# Tuning a nanobody against a bacterial nucleoside deaminase

The target is a bacterial nucleoside deaminase. The nanobody is modelled against a site where a helix runs alongside a strand and its adjoining loop.

Target sequence: MRDAPPPCASRAPRDPSDPRELRGLRELREPVTDTRPSDIDLALLREAIALSQDARGRGRHPFAALVADRDGRVVSRKGNNSMPPGGDPTQHAELAAAADSVAHLGPAELAGATLYTSAEPCAMCTGAIYWCGIGRIVYALSETRLLELTGDDPQNPTFALPCREVIAHGQRRIEVLGPLLEDEAAAAHVGFWTRRSDASPA

Starting nanobody: QVQLVESGGGLVQVGGSLRLSCVVSGSISSSDSMGWYRQAPGKRREMVADIFSSGFKLYAGSVKGRFTISRDNAKKTSYLQMNNVKPEDTGVYYCRLQSFDDYWGQGTQVTVSS

Predicted structure:
Amino acid sequence: MRDAPPPCASRAPRDPSDPRELRGLRELREPVTDTRPSDIDLALLREAIALSQDARGRGRHPFAALVADRDGRVVSRKGNNSMPPGGDPTQHAELAAAADSVAHLGPAELAGATLYTSAEPCAMCTGAIYWCGIGRIVYALSETRLLELTGDDPQNPTFALPCREVIAHGQRRIEVLGPLLEDEAAAAHVGFWTRRSDASPA
Amino acid sequence: QVQLVESGGGLVQVGGSLRLSCVVSGSISSSDSMGWYRQAPGKRREMVADIFSSGFKLYAGSVKGRFTISRDNAKKTSYLQMNNVKPEDTGVYYCRLQSFDDYWGQGTQVTVSS
């Protein structure tokens, strides 16, 4: 007869970003639990990067995202569609992929799913991933490095609010892995963005 | 216009082998992934194998070790080599091309006779 009480059900989950939760750097470096990307993670992140390059080739903003179940089966893949015609400013790749995945996965499956994205999700997209119940994010190009590439381009006015910070204010855990493969991911952005003062009328 | 045509289906005995081919007509991108799905009567279409643009291959657990997916980009063709087939492999096999749009073939019947 197993009669153990549930572990710490009334206690808030441990926050690894809280300095008071850190117990010395050697304990944090123990390899007992490995959060490194798997071969499947890297393969699917490269798929998102390849899609972002394809989006650029079509004249879209060079962003793409996919959602895969726990076995690595891709259930949704989306590019950015934030511009007219046919798009609106909320149709970021991550939002679109997360929203679409709800039609294909139930809540338990979504909790085990991973969203792979060519760039760190913004606060809006992080909120969408959170509300869709997706349990894991793997991203390539960091927001910091993306900002260096986009500058003051009016088509990408970033919040400078990291996805990890957004998640830290939520009521459930989402695992975040990234940045990864940043040089590969950055290639689609080089020469794409222009300063507002440098833009010429077409 | 993109079209996918499967071939190579048919009747095969338990333990036998069969090779399916899918030829794409029209434009194909280097970022496209290709896959094979199957559907038995009364069941949902399920993934059998995917080959990603990177060349990484993913298999359903029920076919791993028996089936092999490959692609020839010059011929715009994907292949599914089915070895050691079982009765549960019976169904209509569809090839899939994925980019931002999904494209499906018409399907080819595979029937595994006991």

The site takes in the target's helix from D39 to R58 and its loop and strand from G72 to G79. Numbering is sequential along each chain and follows no antibody scheme. All structures and changes in binding described here are computed, not measured.

Each trial mutates the current lead, initially the starting nanobody, and is compared with it. Mutations carry forward only when they produce a new lead.

## Trial 1: S53G

The binder's S53, in CDR2, hydrogen-bonds to target E47 through both backbone and side chain. S53G yields a far looser predicted binder, with no reliable bound structure. Glycine removes the hydroxyl and may also make the loop too flexible.

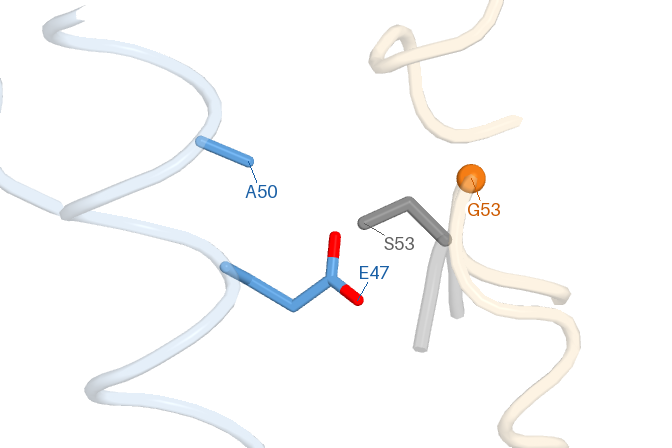
S53G near target E47 and A50, with the old side chain gray, the new residue orange and target residues blue. Throughout, dashed lines are the polar contacts of just the one model drawn; some don't hold up in repeat predictions, and the text doesn't count them.

## Trial 2: L58H

L58, in the binder's framework, rests against target G72. Under L58H, the interface is expected to become much weaker. The variant cannot be placed with confidence, perhaps because a polar ring is a poor substitute for leucine against this loop.

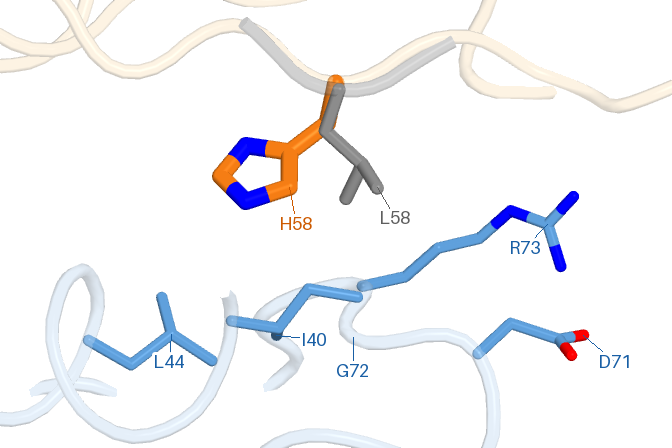
L58H laid onto the lead's pose, near target I40, G72 and R73.

## Trial 3: S33E

S33, in CDR1, hydrogen-bonds to target R77. S33E is likely a large setback, and no dependable complex emerges. Glutamate could in principle pair with arginine, but it may be too long here or be repelled by the target's nearby E47.

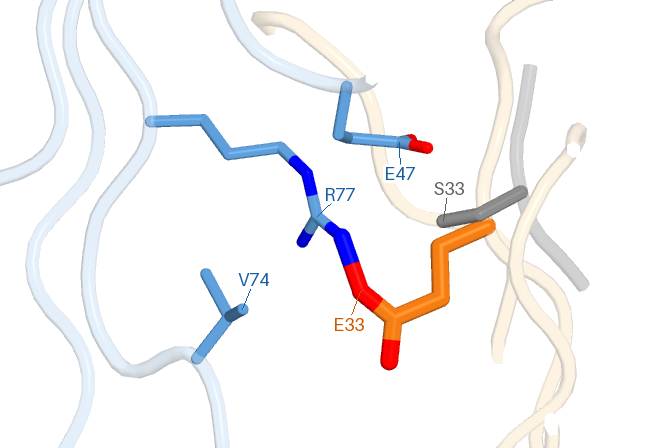
S33E with target E47, V74 and R77.

## Trial 4: S53K

S53K puts a long, positive side chain in place of the serine bonded to target E47. Modelling suggests that the binder loses affinity. Lysine makes no lasting contact, so an opposite charge apparently cannot replace serine's short-range hydrogen bonds.

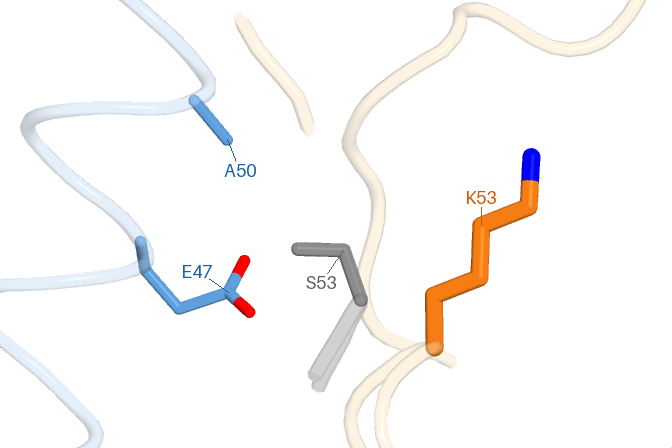
S53K beside target E47 and A50.

## Trial 5: S31A

S31, in CDR1, touches target A50 and hydrogen-bonds to D54. S31A yields a tighter predicted binder and becomes the current lead.

Alanine lies against target A50 and L51, a nonpolar patch that probably suits a methyl group better than a hydroxyl. In CDR3, Q98 also gains a hydrogen bond to target R77, and D101 a salt bridge with target R58.

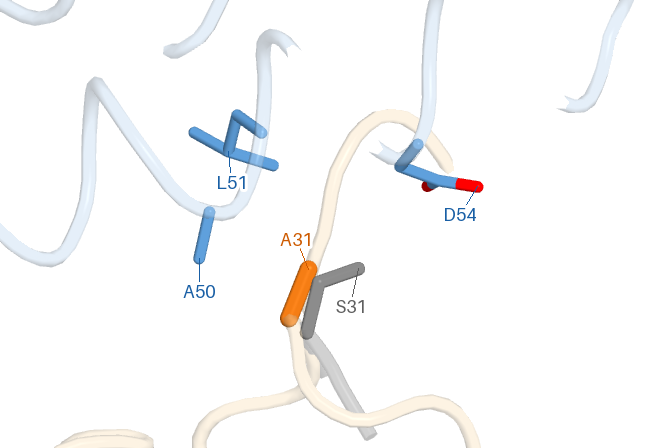
S31A with target A50, L51 and D54.

## Trial 6: S53Q

S53Q offers target E47 an amide in place of serine's hydroxyl. Under this mutation, the modelled interface becomes weaker. The backbone hydrogen bond survives but the side-chain bond does not, suggesting that glutamine is too long to make it.

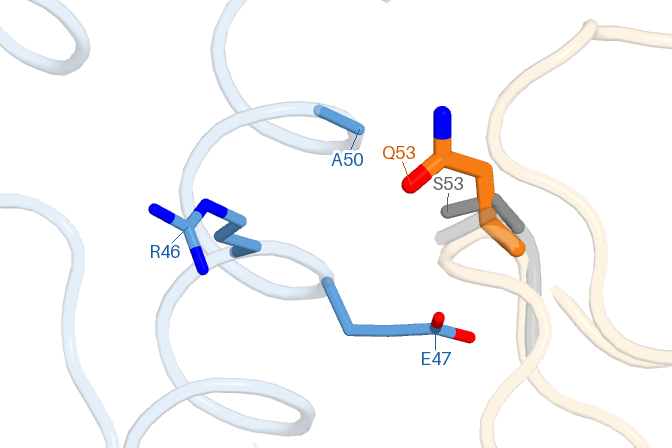
S53Q near target R46, E47 and A50.

## Trial 7: F100E

F100, in CDR3, sits between helix and strand against target L51, D54, A55, A64, K78 and G79. F100E is likely a setback.

Glutamate forms a salt bridge with target R60, touches K78 and hydrogen-bonds to the backbone of G79. Other contacts shift: the binder's A31, F52 and R96 gain interactions, while L58, Q98 and D101 lose some. The new polar bonds apparently do not repay the lost aromatic packing.

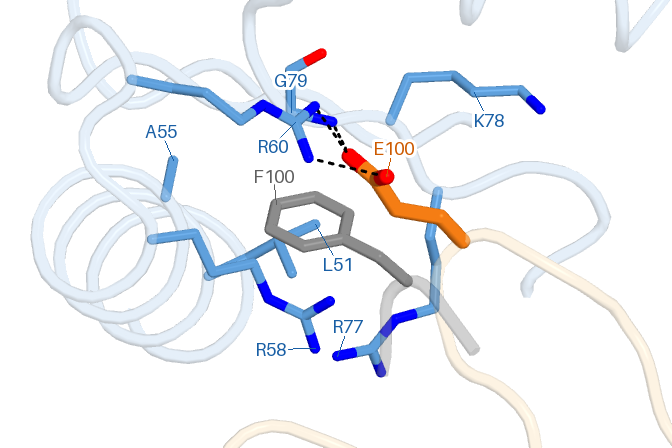
F100E among target L51, R60, K78 and G79.

## Trial 8: S99A

S99, in CDR3, only grazes target L51, D54, R58 and R77. Modelling suggests that S99A costs the binder affinity. Alanine still brushes L51 and R77, but the binder's Q98 loses its hydrogen bond to R77. The serine may therefore help by shaping the loop.

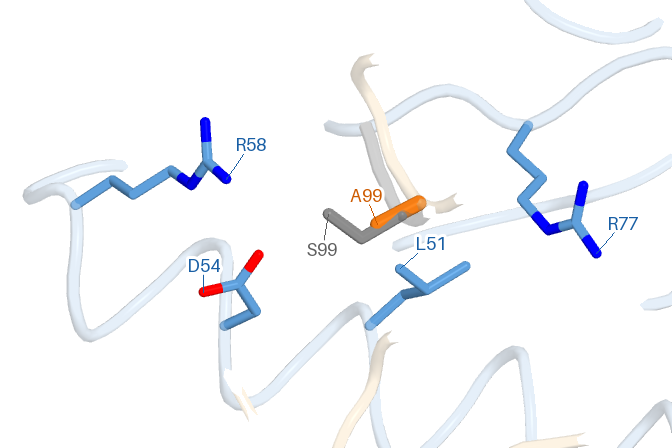
S99A with target L51, D54, R58 and R77.

## Trial 9: F100N

F100N replaces the ring between the target's helix and strand with a small amide. It yields a far looser predicted binder. Asparagine only skims target D54 and R58, and contacts rearrange elsewhere, with the binder's Q98 losing its bond to R77. The side chain seems too small and polar for this space.

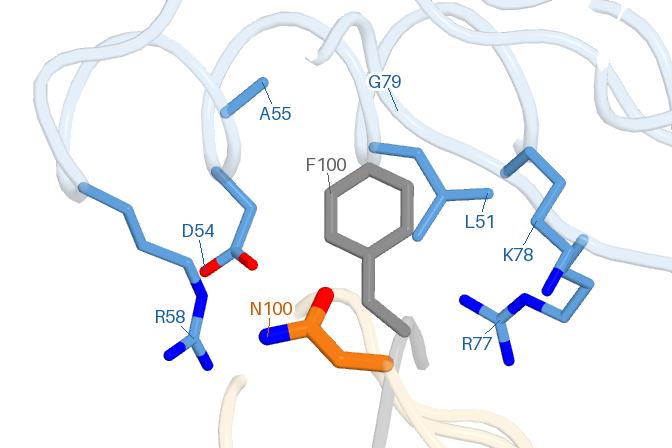
F100N among target L51, D54, R58 and K78.

## Trial 10: F52H and D101H

F52, in CDR2, contacts target L44, E47 and V74, while D101 pairs with target R58. Under F52H and D101H together, the interface is expected to become much weaker. No reliable binding mode is found. Poorer nonpolar packing, a lost salt bridge or both could be responsible.

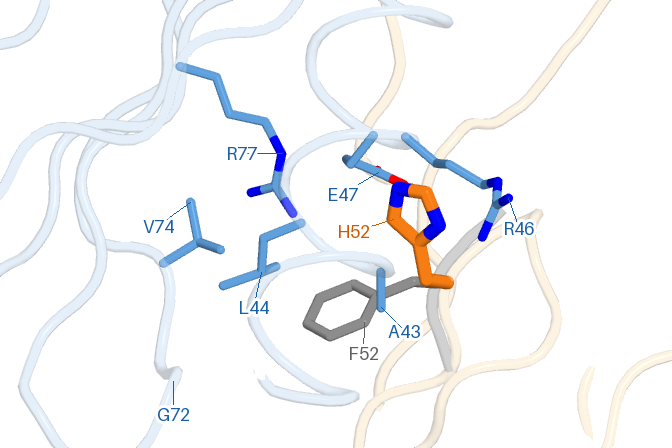
F52H in the double mutant laid onto the lead's pose, near target L44, E47 and V74.

## Trial 11: S54I and Q98W

S54, in CDR2, scarcely reaches target A43 and E47, while Q98 lies against target R77 and hydrogen-bonds to it. S54I with Q98W is likely an improvement, and both join S31A in the current lead.

Isoleucine settles against target A43 and R46, and tryptophan spreads over V74, V75, S76 and R77. Both plausibly bury more surface, outweighing the lost hydrogen bond, but neither is tested alone, so the credit cannot be divided.

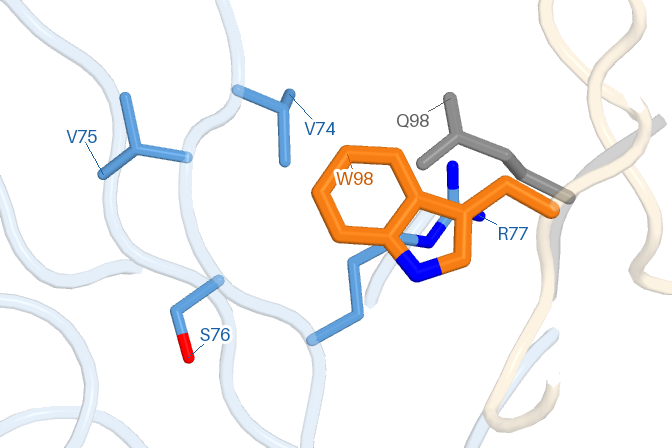
Q98W with target V74, V75, S76 and R77.

## Trial 12: F100Q

In this lead, F100 contacts target L51, D54, A55, R58, A64, K78 and G79. Modelling suggests that, upon F100Q, the binder loses much of its affinity. The complex becomes uncertain. Although longer than asparagine, glutamine presumably still lacks the broad nonpolar face needed here.

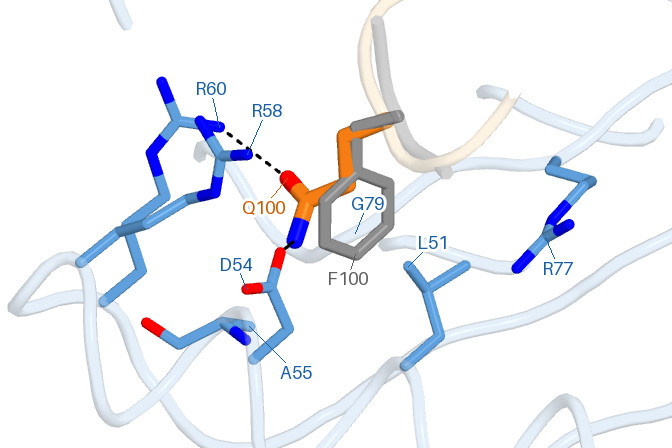
F100Q among target L51, D54, A55 and R58.

## Trial 13: D101W

D101W exchanges the aspartate paired with target R58 for a bulky, neutral ring. It yields a far looser predicted binder with no trustworthy placement. Tryptophan cannot form the salt bridge, and its size may also disturb CDR3.

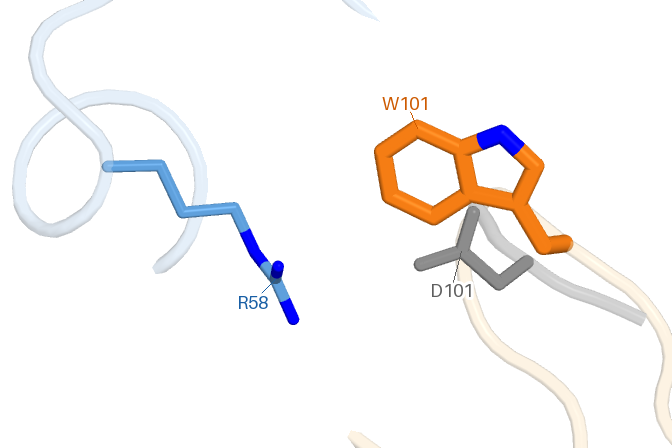
D101W beside target R58.

## Trial 14: F100H

F100H puts a smaller, more polar ring where phenylalanine meets target L51, A55 and their neighbours. Under this mutation, the computed interface becomes much weaker. No convincing bound structure remains, suggesting that aromatic character alone is not enough.

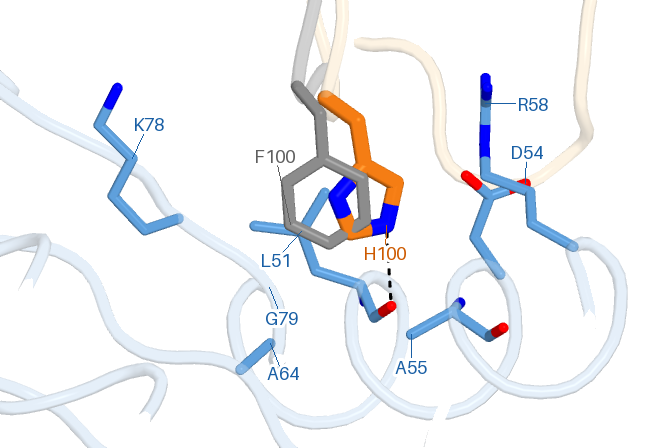
F100H among target L51, A55, A64 and K78.

## Trial 15: A31M and F100Q

A31 touches target A50 and L51, and F100 spans the target's helix and strand. A31M with F100Q is likely a large setback, leaving the binder's position unresolved. F100Q fares similarly alone, so this says little about methionine at position 31.

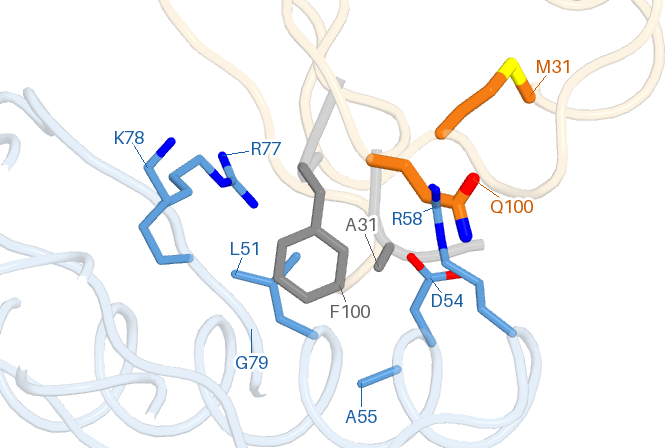
The F100Q and A31M variant laid onto the lead's pose, near target L51, D54, A55 and R58.

## Trial 16: F100Y

F100Y adds a hydroxyl to the ring that reaches target A55, A64 and G79. Modelling suggests that the binder loses affinity sharply. There is no dependable structure to inspect, but the site may have neither room nor a hydrogen-bond partner for the added group.

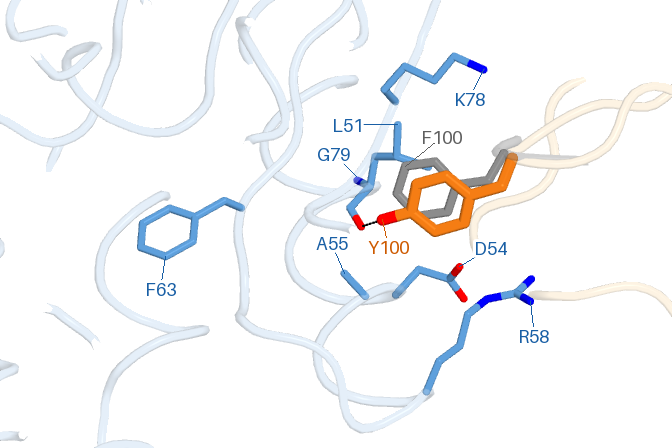
F100Y among target L51, A55, F63 and G79.

## Trial 17: S53F

S53F swaps the serine bonded to target E47 for a large nonpolar ring. It yields a far looser predicted binder that cannot be reliably positioned. Phenylalanine has no side-chain hydrogen bond to offer and probably crowds the helix.

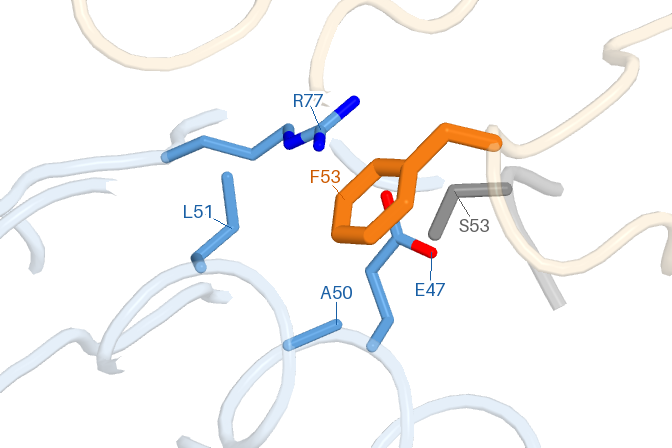
S53F near target E47, A50, L51 and R77.

## Trial 18: F52L

F52 now rests against target A43, L44 and E47. Under F52L, the interface is expected to become stronger, and the mutation joins the current lead.

Leucine touches the same three residues, while the binder's L58 loses contact with target G72. These contacts do not explain the gain, though a smaller nonpolar side chain may fit the helix more comfortably.

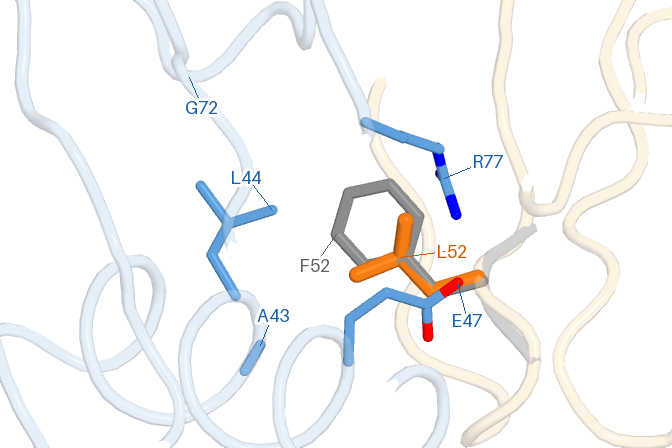
F52L with target A43, L44 and E47.

## The resulting design

The best design carries S31A, F52L, S54I and Q98W. It is predicted to bind far better than the starting nanobody, and its interface is modelled with confidence.

Final nanobody: QVQLVESGGGLVQVGGSLRLSCVVSGSISSADSMGWYRQAPGKRREMVADILSIGFKLYAGSVKGRFTISRDNAKKTSYLQMNNVKPEDTGVYYCRLWSFDDYWGQGTQVTVSS

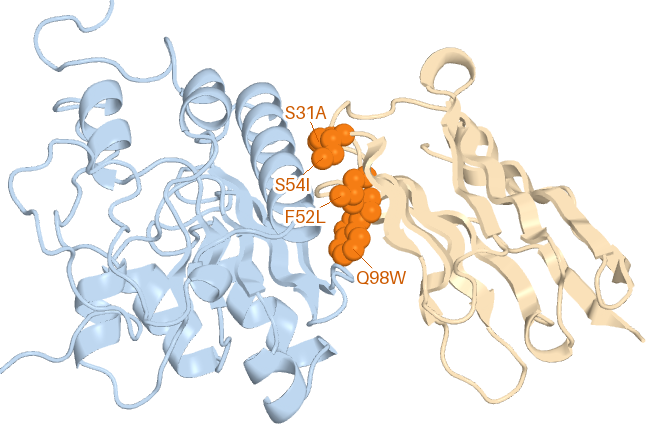
The final complex, with the target pale blue, the binder pale orange and side chains that differ from the start as orange spheres.

## What this target wants from a binder

The predictions favor keeping two binder residues above all. F100 fills the space between helix and strand, where charged, amide and even other aromatic replacements all fare worse. S53 supplies a short hydroxyl for target E47 that glycine, lysine, glutamine and phenylalanine cannot match.

Around these, the predictions favor nonpolar side chains of suitable size: alanine at 31 against target A50 and L51, and leucine at 52 against A43, L44 and E47. Isoleucine at 54 on the helix and tryptophan at 98 along the strand are favored as a pair.

They also favor retaining the binder's S33 for target R77, D101 for target R58, and S99 despite its light contact, and they disfavor histidine at framework position 58. The binder's S29, M47 and F56 also touch the target but are untested. The main things to avoid are adding polarity at position 100, enlarging the short polar residues at 33, 53 and 101, and assuming that an opposite charge will make up for a poorer fit.